Client: The target is the P/Homo B domain-containing protein from Nitrobacteraceae.

Target sequence: MMRLKVEKIGQGLHPTEVVVGVKTTSGVQQLYIDNDVLAQDSTVSVGWPVAQDKSGATLLVELPGETANGSWRVWVDREDLQTQER

Starting binder: SLKERKRLLKNRILLGRVQRSAPSIKEAFAEAEASEDPRQIKIEKRSLGNILTYLKNKKEAYKDPDYQAKAGPIIDALLARLEAFKRKNPN

Modelled complex:
């Protein structure tokens, strides 16, 4: 299981929703998630990446929410991912 | 009225989000359903479960009948597809 670094931006339109910023290779995307999905260390669970580029420096992850542009799969820098141990 | 205009805008925004994300989720289902790689299937089961939990919570949290009429069928179809995928891939 992997966790992705995010930045809380604010409240969403649903009562239990928050908006976070996700750094992607195409820019910062707004991600809408449930409040209880955002950890205190400002990370969200993304599971294992579904793809990687040739160098392995960027990884395709599937998000636990919707982005403003409708992508729930995004390319992120490997340095922003953490392997969660227990 | 102002109240009605705010409701209509909220509905448009929330419905638009589901309408924009549903195609990419359907693509992921198609890829997972066609996969012969048990590792990919396990990863996609988890990830599709996560996004569908999010969508289910949206459907349950916002009771507006106009939103429910349009977004509800989209979300329900995806939830049913997830259950079918899990049934075919129980481990």
């Amino acid at each position: 299981m992997m966790r992705l670094k995010v930045e809380k931006i604010g409240q969403g339109l649903h009562p239990t929703e928050v908006v976070v910023g996700v750094k992607t290779t195409s820019g910062v995307q707004q991600l809408y998630i449930d409040n209880d999905v955002l950890a205190q260390d400002s990370t969200v669970s993304v599971g294992w990446p579904v793809a990687q580029d040739k160098s392995g420096a960027t990884l395709l992850v599937e998000l636990p929410g919707e982005t403003a542009n409708g992508s729930w799969r995004v390319w992120v820098d490997r340095e922003d991912l953490q392997t969660q141990e227990r | 009225s102002l109240k009605e205009r705010k409701r209509l805008l909220k509905n448009r925004i929330l419905l638009g989000r589901v309408q924009r994300s549903a195609p990419s989720i359907k693509e992921a289902f198609a890829e997972a359903e066609a996969s012969e790689d048990p590792r990919q299937i396990k990863i996609e089961k988890r990830s599709l479960g996560n996004i569908l939990t999010y969508l289910k919570n949206k459907k349950e949290a916002y009771k507006d009948p106009d939103y429910q009429a349009k977004a509800g069928p989209i979300i329900d179809a995806l939830l049913a597809r997830l259950e079918a995928f899990k049934r075919k891939n129980p481990n």

Consultant: Every structure and effect on binding here is computed rather than measured.

Client: With the starting binder as the template, what does Ser24Asn + Ala28Leu do?

Consultant: It is predicted to weaken binding greatly. In the binder's first helix, position 24 trades a hydrogen bond to target Trp72 for one to the Gly70 backbone. Position 28 leaves Trp72 for target Arg73, which loses its salt bridge to binder Glu31.

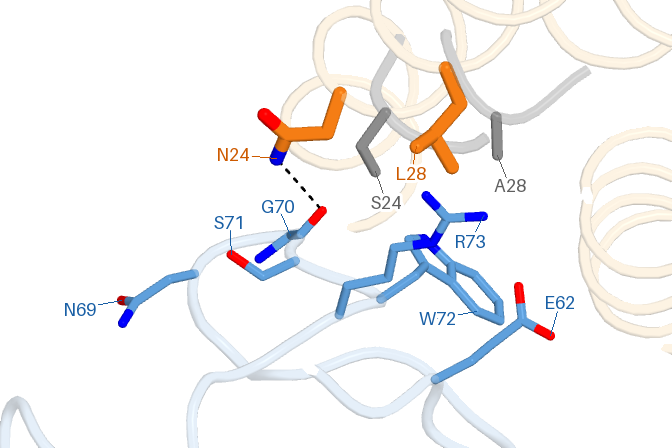
Ser24Asn + Ala28Leu near target Gly70, Trp72 and Arg73, with old side chains gray, new ones orange and target residues blue. Throughout, dashed lines are the polar contacts of just the one model drawn; the discussion ignores those that don't recur across predictions.

Client: And Ser24Asn alone?

Consultant: Predicted binding is essentially unchanged, so the template stays. The hydrogen bond again moves to target Gly70, which suggests that the bulkier Leu28, alone or together with Asn24, causes the previous design's loss.

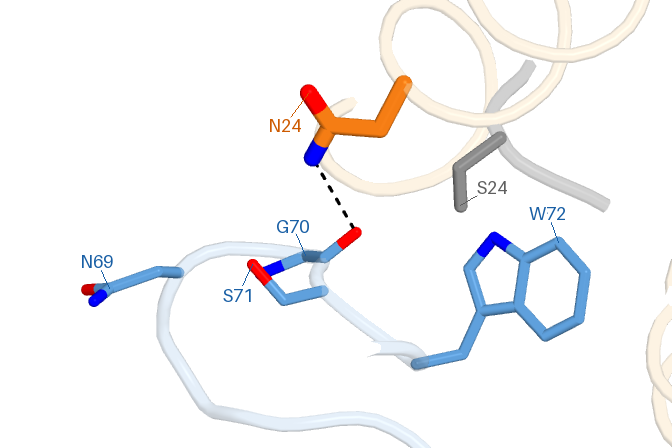
Ser24Asn beside target Gly70 and Trp72.

Client: What about Tyr54Phe + Tyr62Gln?

Consultant: Much weaker binding is predicted. Without its hydroxyl, position 54 in the second helix cannot hydrogen bond to target Glu17 and Glu66, while binder loop position 62 lets go of target His14. The binder also shifts, and neither mutation can be blamed separately.

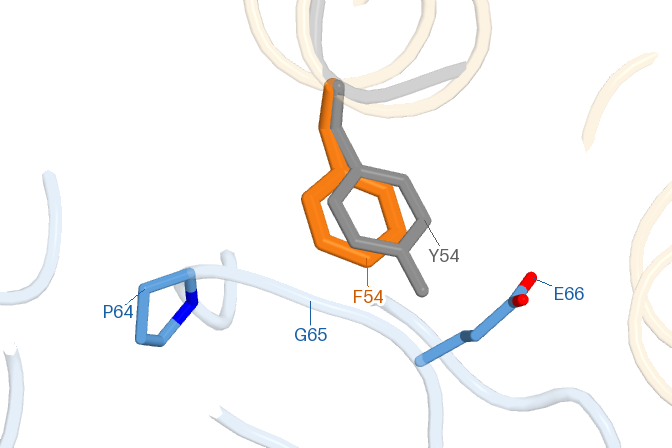
Tyr54Phe near target Gly65 and Glu66, with the old binder laid onto the new pose.

Client: How does Ile13Val + Ile43Val fare?

Consultant: The pair is predicted to weaken binding sharply. Val13 in the first helix still meets target Leu13, while position 43 in the second moves from target Trp48 to Val50. Binder Lys10 loses its hydrogen bond to the Leu13 backbone. The shorter side chains may fill these hydrophobic patches less well.

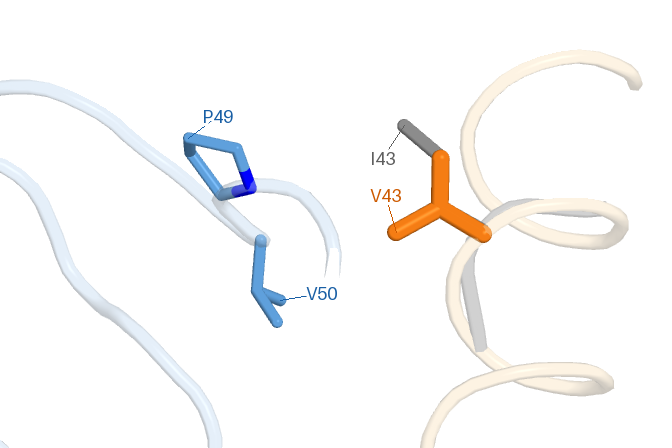
Ile43Val near target Pro49 and Val50, with the old binder laid onto the new pose.

Client: And Ile51Phe + Tyr62His?

Consultant: Binding is expected to weaken greatly. In the second helix, Phe51 keeps target Trp72 but exchanges Gly65 for Glu66, and binder His62 only grazes target His14. The binder shifts, perhaps to accommodate the ring, and its Ser21 and Ser24 lose their hydrogen bonds to target Glu66 and Trp72.

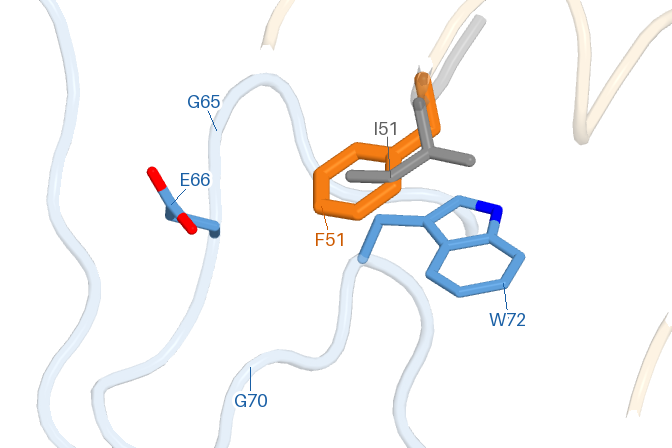
Ile51Phe near target Glu66 and Trp72, with the old binder laid onto the new pose.

Client: What happens with Val18Glu + Ile25Met?

Consultant: This first-helix pair is predicted to weaken binding. Met25 rests on target Trp72 as isoleucine does. Position 18, however, loses a backbone hydrogen bond to target Glu66 and puts a negative charge beside it, so repulsion is a plausible contributor.

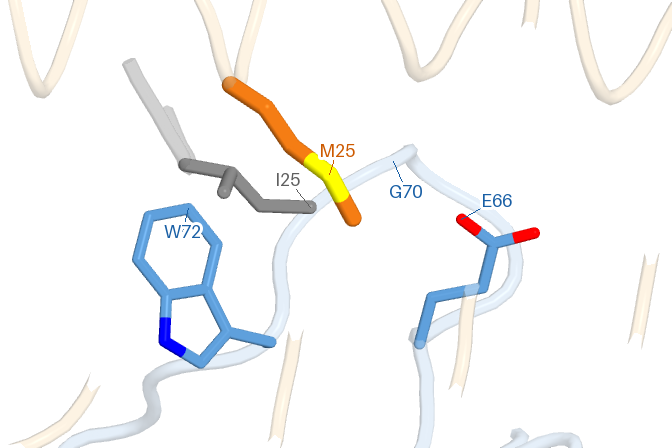
Ile25Met near target Glu66, Gly70 and Trp72.

Client: And Glu44Tyr + Tyr54His?

Consultant: The prediction is weaker binding. Position 44 in the second helix gives up its salt bridge to target Arg73. His54 keeps a hydrogen bond to target Glu66 but no longer reaches Glu17 or Ile33. Either mutation could be responsible.

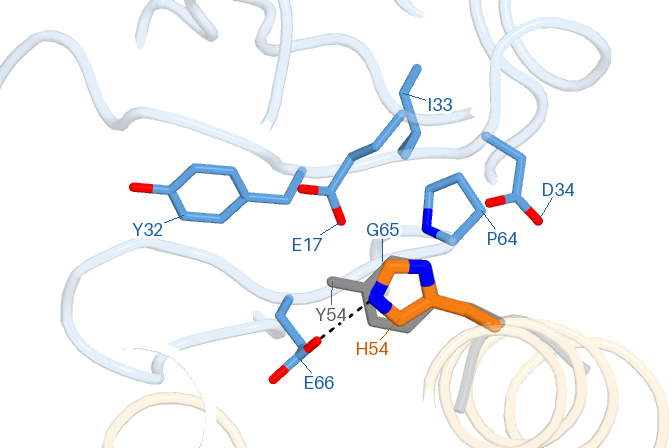
Tyr54His among target Glu17, Tyr32 and Glu66.

Client: What does Leu48Val + Ile51Ser do?

Consultant: It is predicted to weaken binding severely, and the binder cannot be placed reliably. In the template, both second-helix residues lie against target Trp72. A shorter side chain and a small polar one probably leave that ring poorly covered.

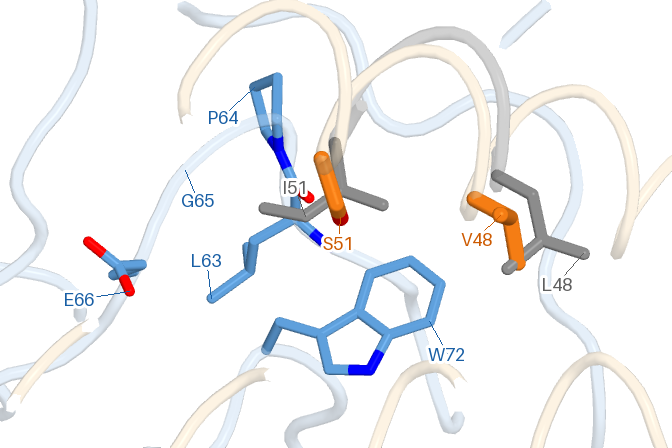
Leu48Val + Ile51Ser near target Gly65 and Trp72, with the variant laid onto the template's pose.

Client: How about Leu14His + Leu48Ile?

Consultant: Modelled binding is far weaker, with no dependable bound arrangement. The template's Leu14, in the first helix, touches target Leu13 and His14, and its Leu48 touches Trp72. Added polarity at one site or altered branching at the other might spoil the fit.

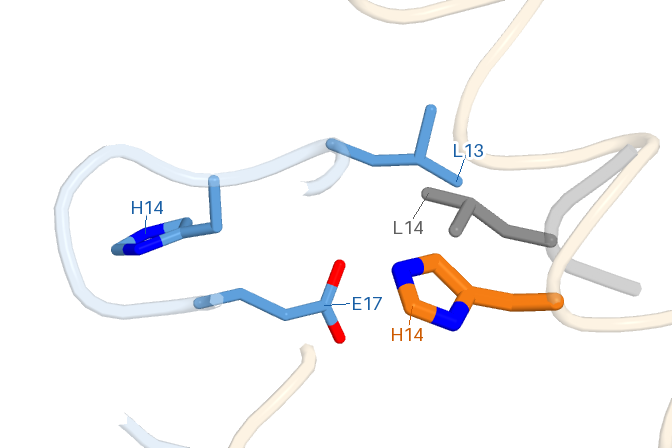
Leu14His near target Leu13, His14 and Glu17.

Client: And Lys58Gln?

Consultant: That mutation alone is predicted to weaken binding greatly. The second-helix lysine forms salt bridges with target Glu17 and Asp34. Neutral glutamine keeps the contact with target His14 but loses those bridges, implying that this acidic patch favors a positive charge.

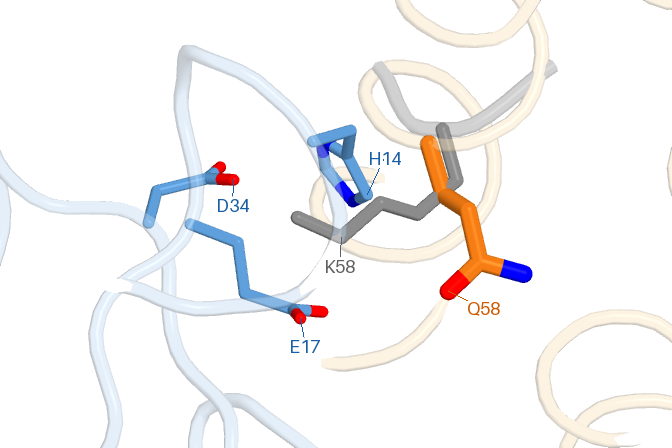
Lys58Gln near target His14, Glu17 and Asp34.

Client: What about Leu48Trp?

Consultant: A large loss of binding is predicted, and the binder's placement becomes uncertain. Leucine fits against target Trp72, where a bulky indole may lack room. The designs with valine or isoleucine here also fare badly, though each carries another mutation.

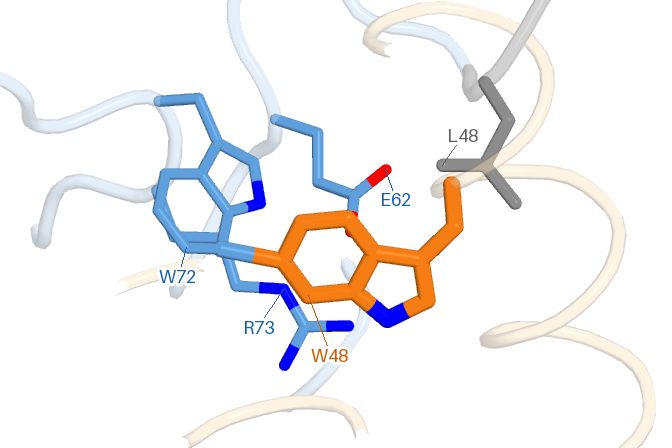
Leu48Trp near target Glu62, Trp72 and Arg73.

Client: How does Arg17Lys fare?

Consultant: It is predicted to weaken binding sharply, leaving no trustworthy pose. From the first helix, Arg17 bridges target Glu17 and Glu66 and lies against Tyr32. Lysine keeps the charge, so arginine's reach and broad, flat guanidinium group probably matter.

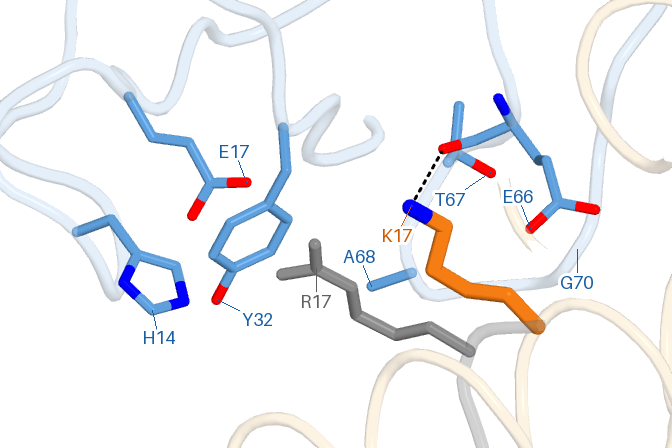
Arg17Lys among target Glu17, Tyr32 and Glu66.

Client: And Phe29Leu?

Consultant: Predicted binding weakens greatly. Neither residue at this first-helix position makes lasting contact with the target, so contacts do not explain it. Phenylalanine might support the binder's own fold.

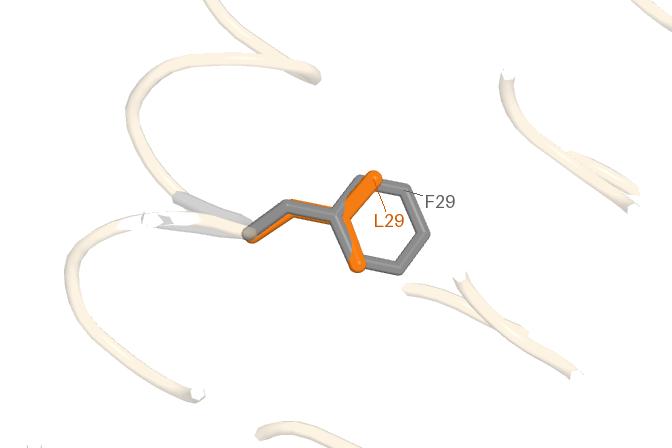
Phe29Leu, with the old binder laid onto the new pose and no target residue close enough to draw.

Client: What does Glu44Met do?

Consultant: It is predicted to weaken binding. Methionine removes a like charge near target Glu62, but sacrifices the salt bridge to Arg73 and hardly reaches either residue. Binder Lys58 also loses its bridge to target Glu17. The lost attraction seems to outweigh any relief from repulsion.

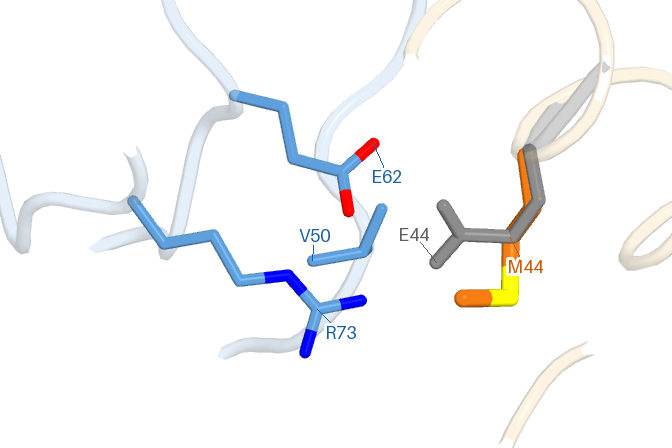
Glu44Met near target Val50, Glu62 and Arg73.

Client: And Ser21Ala?

Consultant: Much weaker binding is expected. In the first helix, alanine still touches target Gly70 but lacks the hydroxyl that bonds to Glu66, and binder Lys58 again loses its bridge to target Glu17. A small hydrogen-bonding side chain appears valuable here.

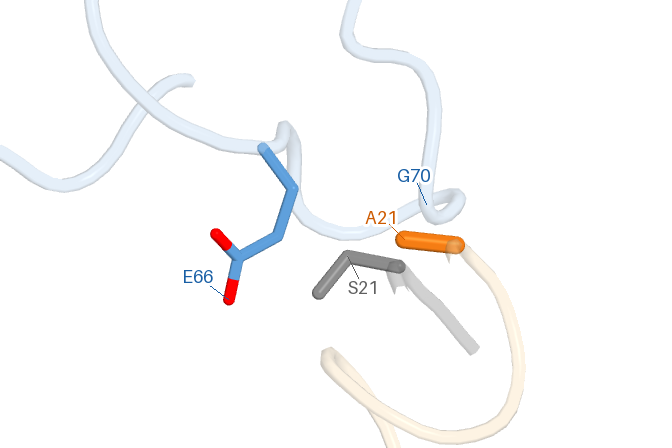
Ser21Ala beside target Glu66 and Gly70.

Client: What about Tyr54Arg?

Consultant: It is predicted to strengthen binding greatly, and this design becomes the template. Position 54 gives up tyrosine's hydrogen bonds to target Glu17 and Glu66 and lies against Pro64 and Trp72 instead. The binder shifts: its Ser21 leaves target Glu66 to hydrogen bond with Trp72 and the Gly70 backbone, and its Gln40 bonds to the target's Val50 backbone.

Arg54 forms no salt bridge, so the gain may come from a cation resting on an aromatic ring, along with the new pose. Tyrosine's hydrogen bonds seem dispensable when other interactions replace them.

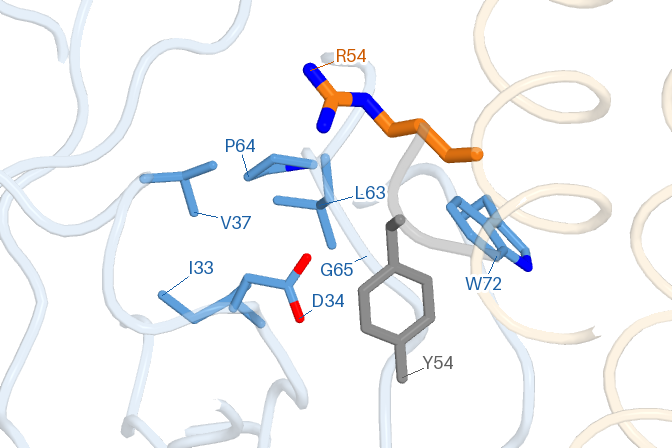
Tyr54Arg near target Asp34, Pro64 and Trp72.

Client: How does Arg54Trp + Tyr62Ser compare with that template?

Consultant: Binding is predicted to weaken greatly. Trp54 touches target Trp72 and hydrogen bonds to Glu66, but lacks the charge and the Pro64 contact. Binder Ser62 loses hold of target His14, and binder Leu55 comes off Trp72. The result fits a preference for arginine without isolating it.

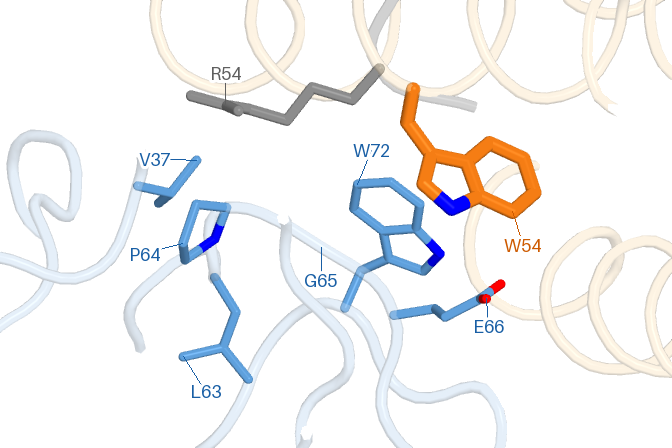
Arg54Trp near target Pro64, Glu66 and Trp72.

Client: And Pro23Ala + Lys59Ala?

Consultant: Stronger binding is predicted, so both mutations join the template. Position 23 has no stable target contact before or after, and position 59 in the second helix comes just within reach of target His14. Binder Lys58 gains contact with His14 as Tyr62 loses it. These changes explain little. Replacing proline may steady the first helix, but the credit cannot be divided.

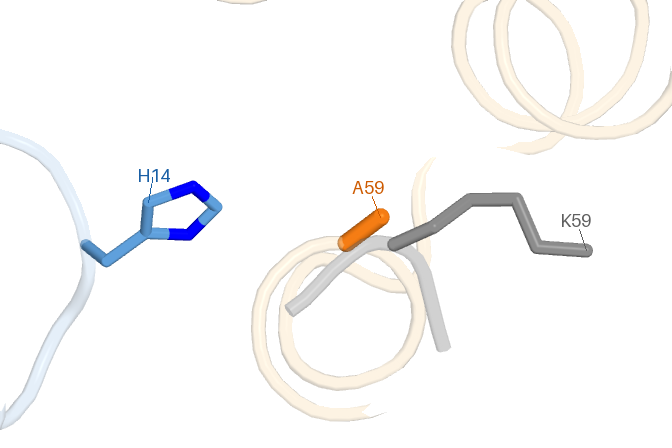
Lys59Ala near target His14.

Client: Which design is best overall?

Consultant: The one carrying Pro23Ala + Tyr54Arg + Lys59Ala, which is predicted to bind far more strongly than the start, with a confidently modelled interface.

Its sequence: SLKERKRLLKNRILLGRVQRSAASIKEAFAEAEASEDPRQIKIEKRSLGNILTRLKNKAEAYKDPDYQAKAGPIIDALLARLEAFKRKNPN

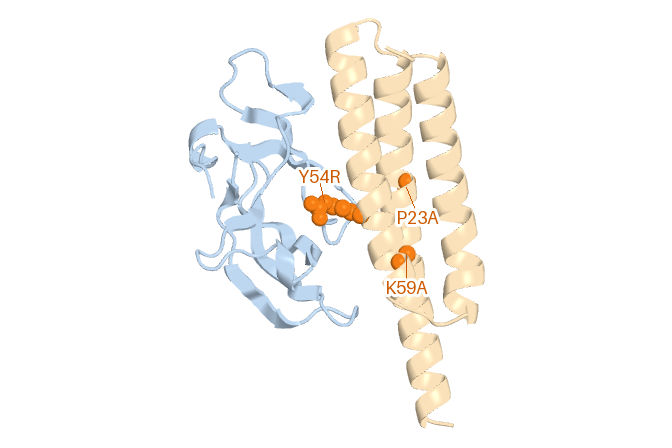
The whole final complex, with the target pale blue, the binder pale orange and side chains that differ from the start as orange spheres.

Client: So what does this target want from a binder?

Consultant: The predictions favor two helices that surround target Trp72, with hydrophobic Ile25, Ile51 and Leu55, a hydrogen bond from Ser21, and arginine at 54. Target Glu17 and Glu66 call for positive partners, specifically arginine at binder position 17, along with Lys58. Binder Glu44 pairs with target Arg73, while the binder's polar Ser47 and Asn50 bond to target Glu62. On the flanks, binder Ile13 and Leu14 cover target Leu13, and binder Ile43 covers target Val50.

They also favor keeping binder Leu48 and Phe29, although neither has a steady target contact in the final model. Avoid neutralizing the salt bridges, removing the hydroxyl at 21 or substituting lysine at 17. Paired mutations argue, less directly, against shrinking the hydrophobic contacts, adding bulk at 28 or 51, or placing an acid beside target Glu66.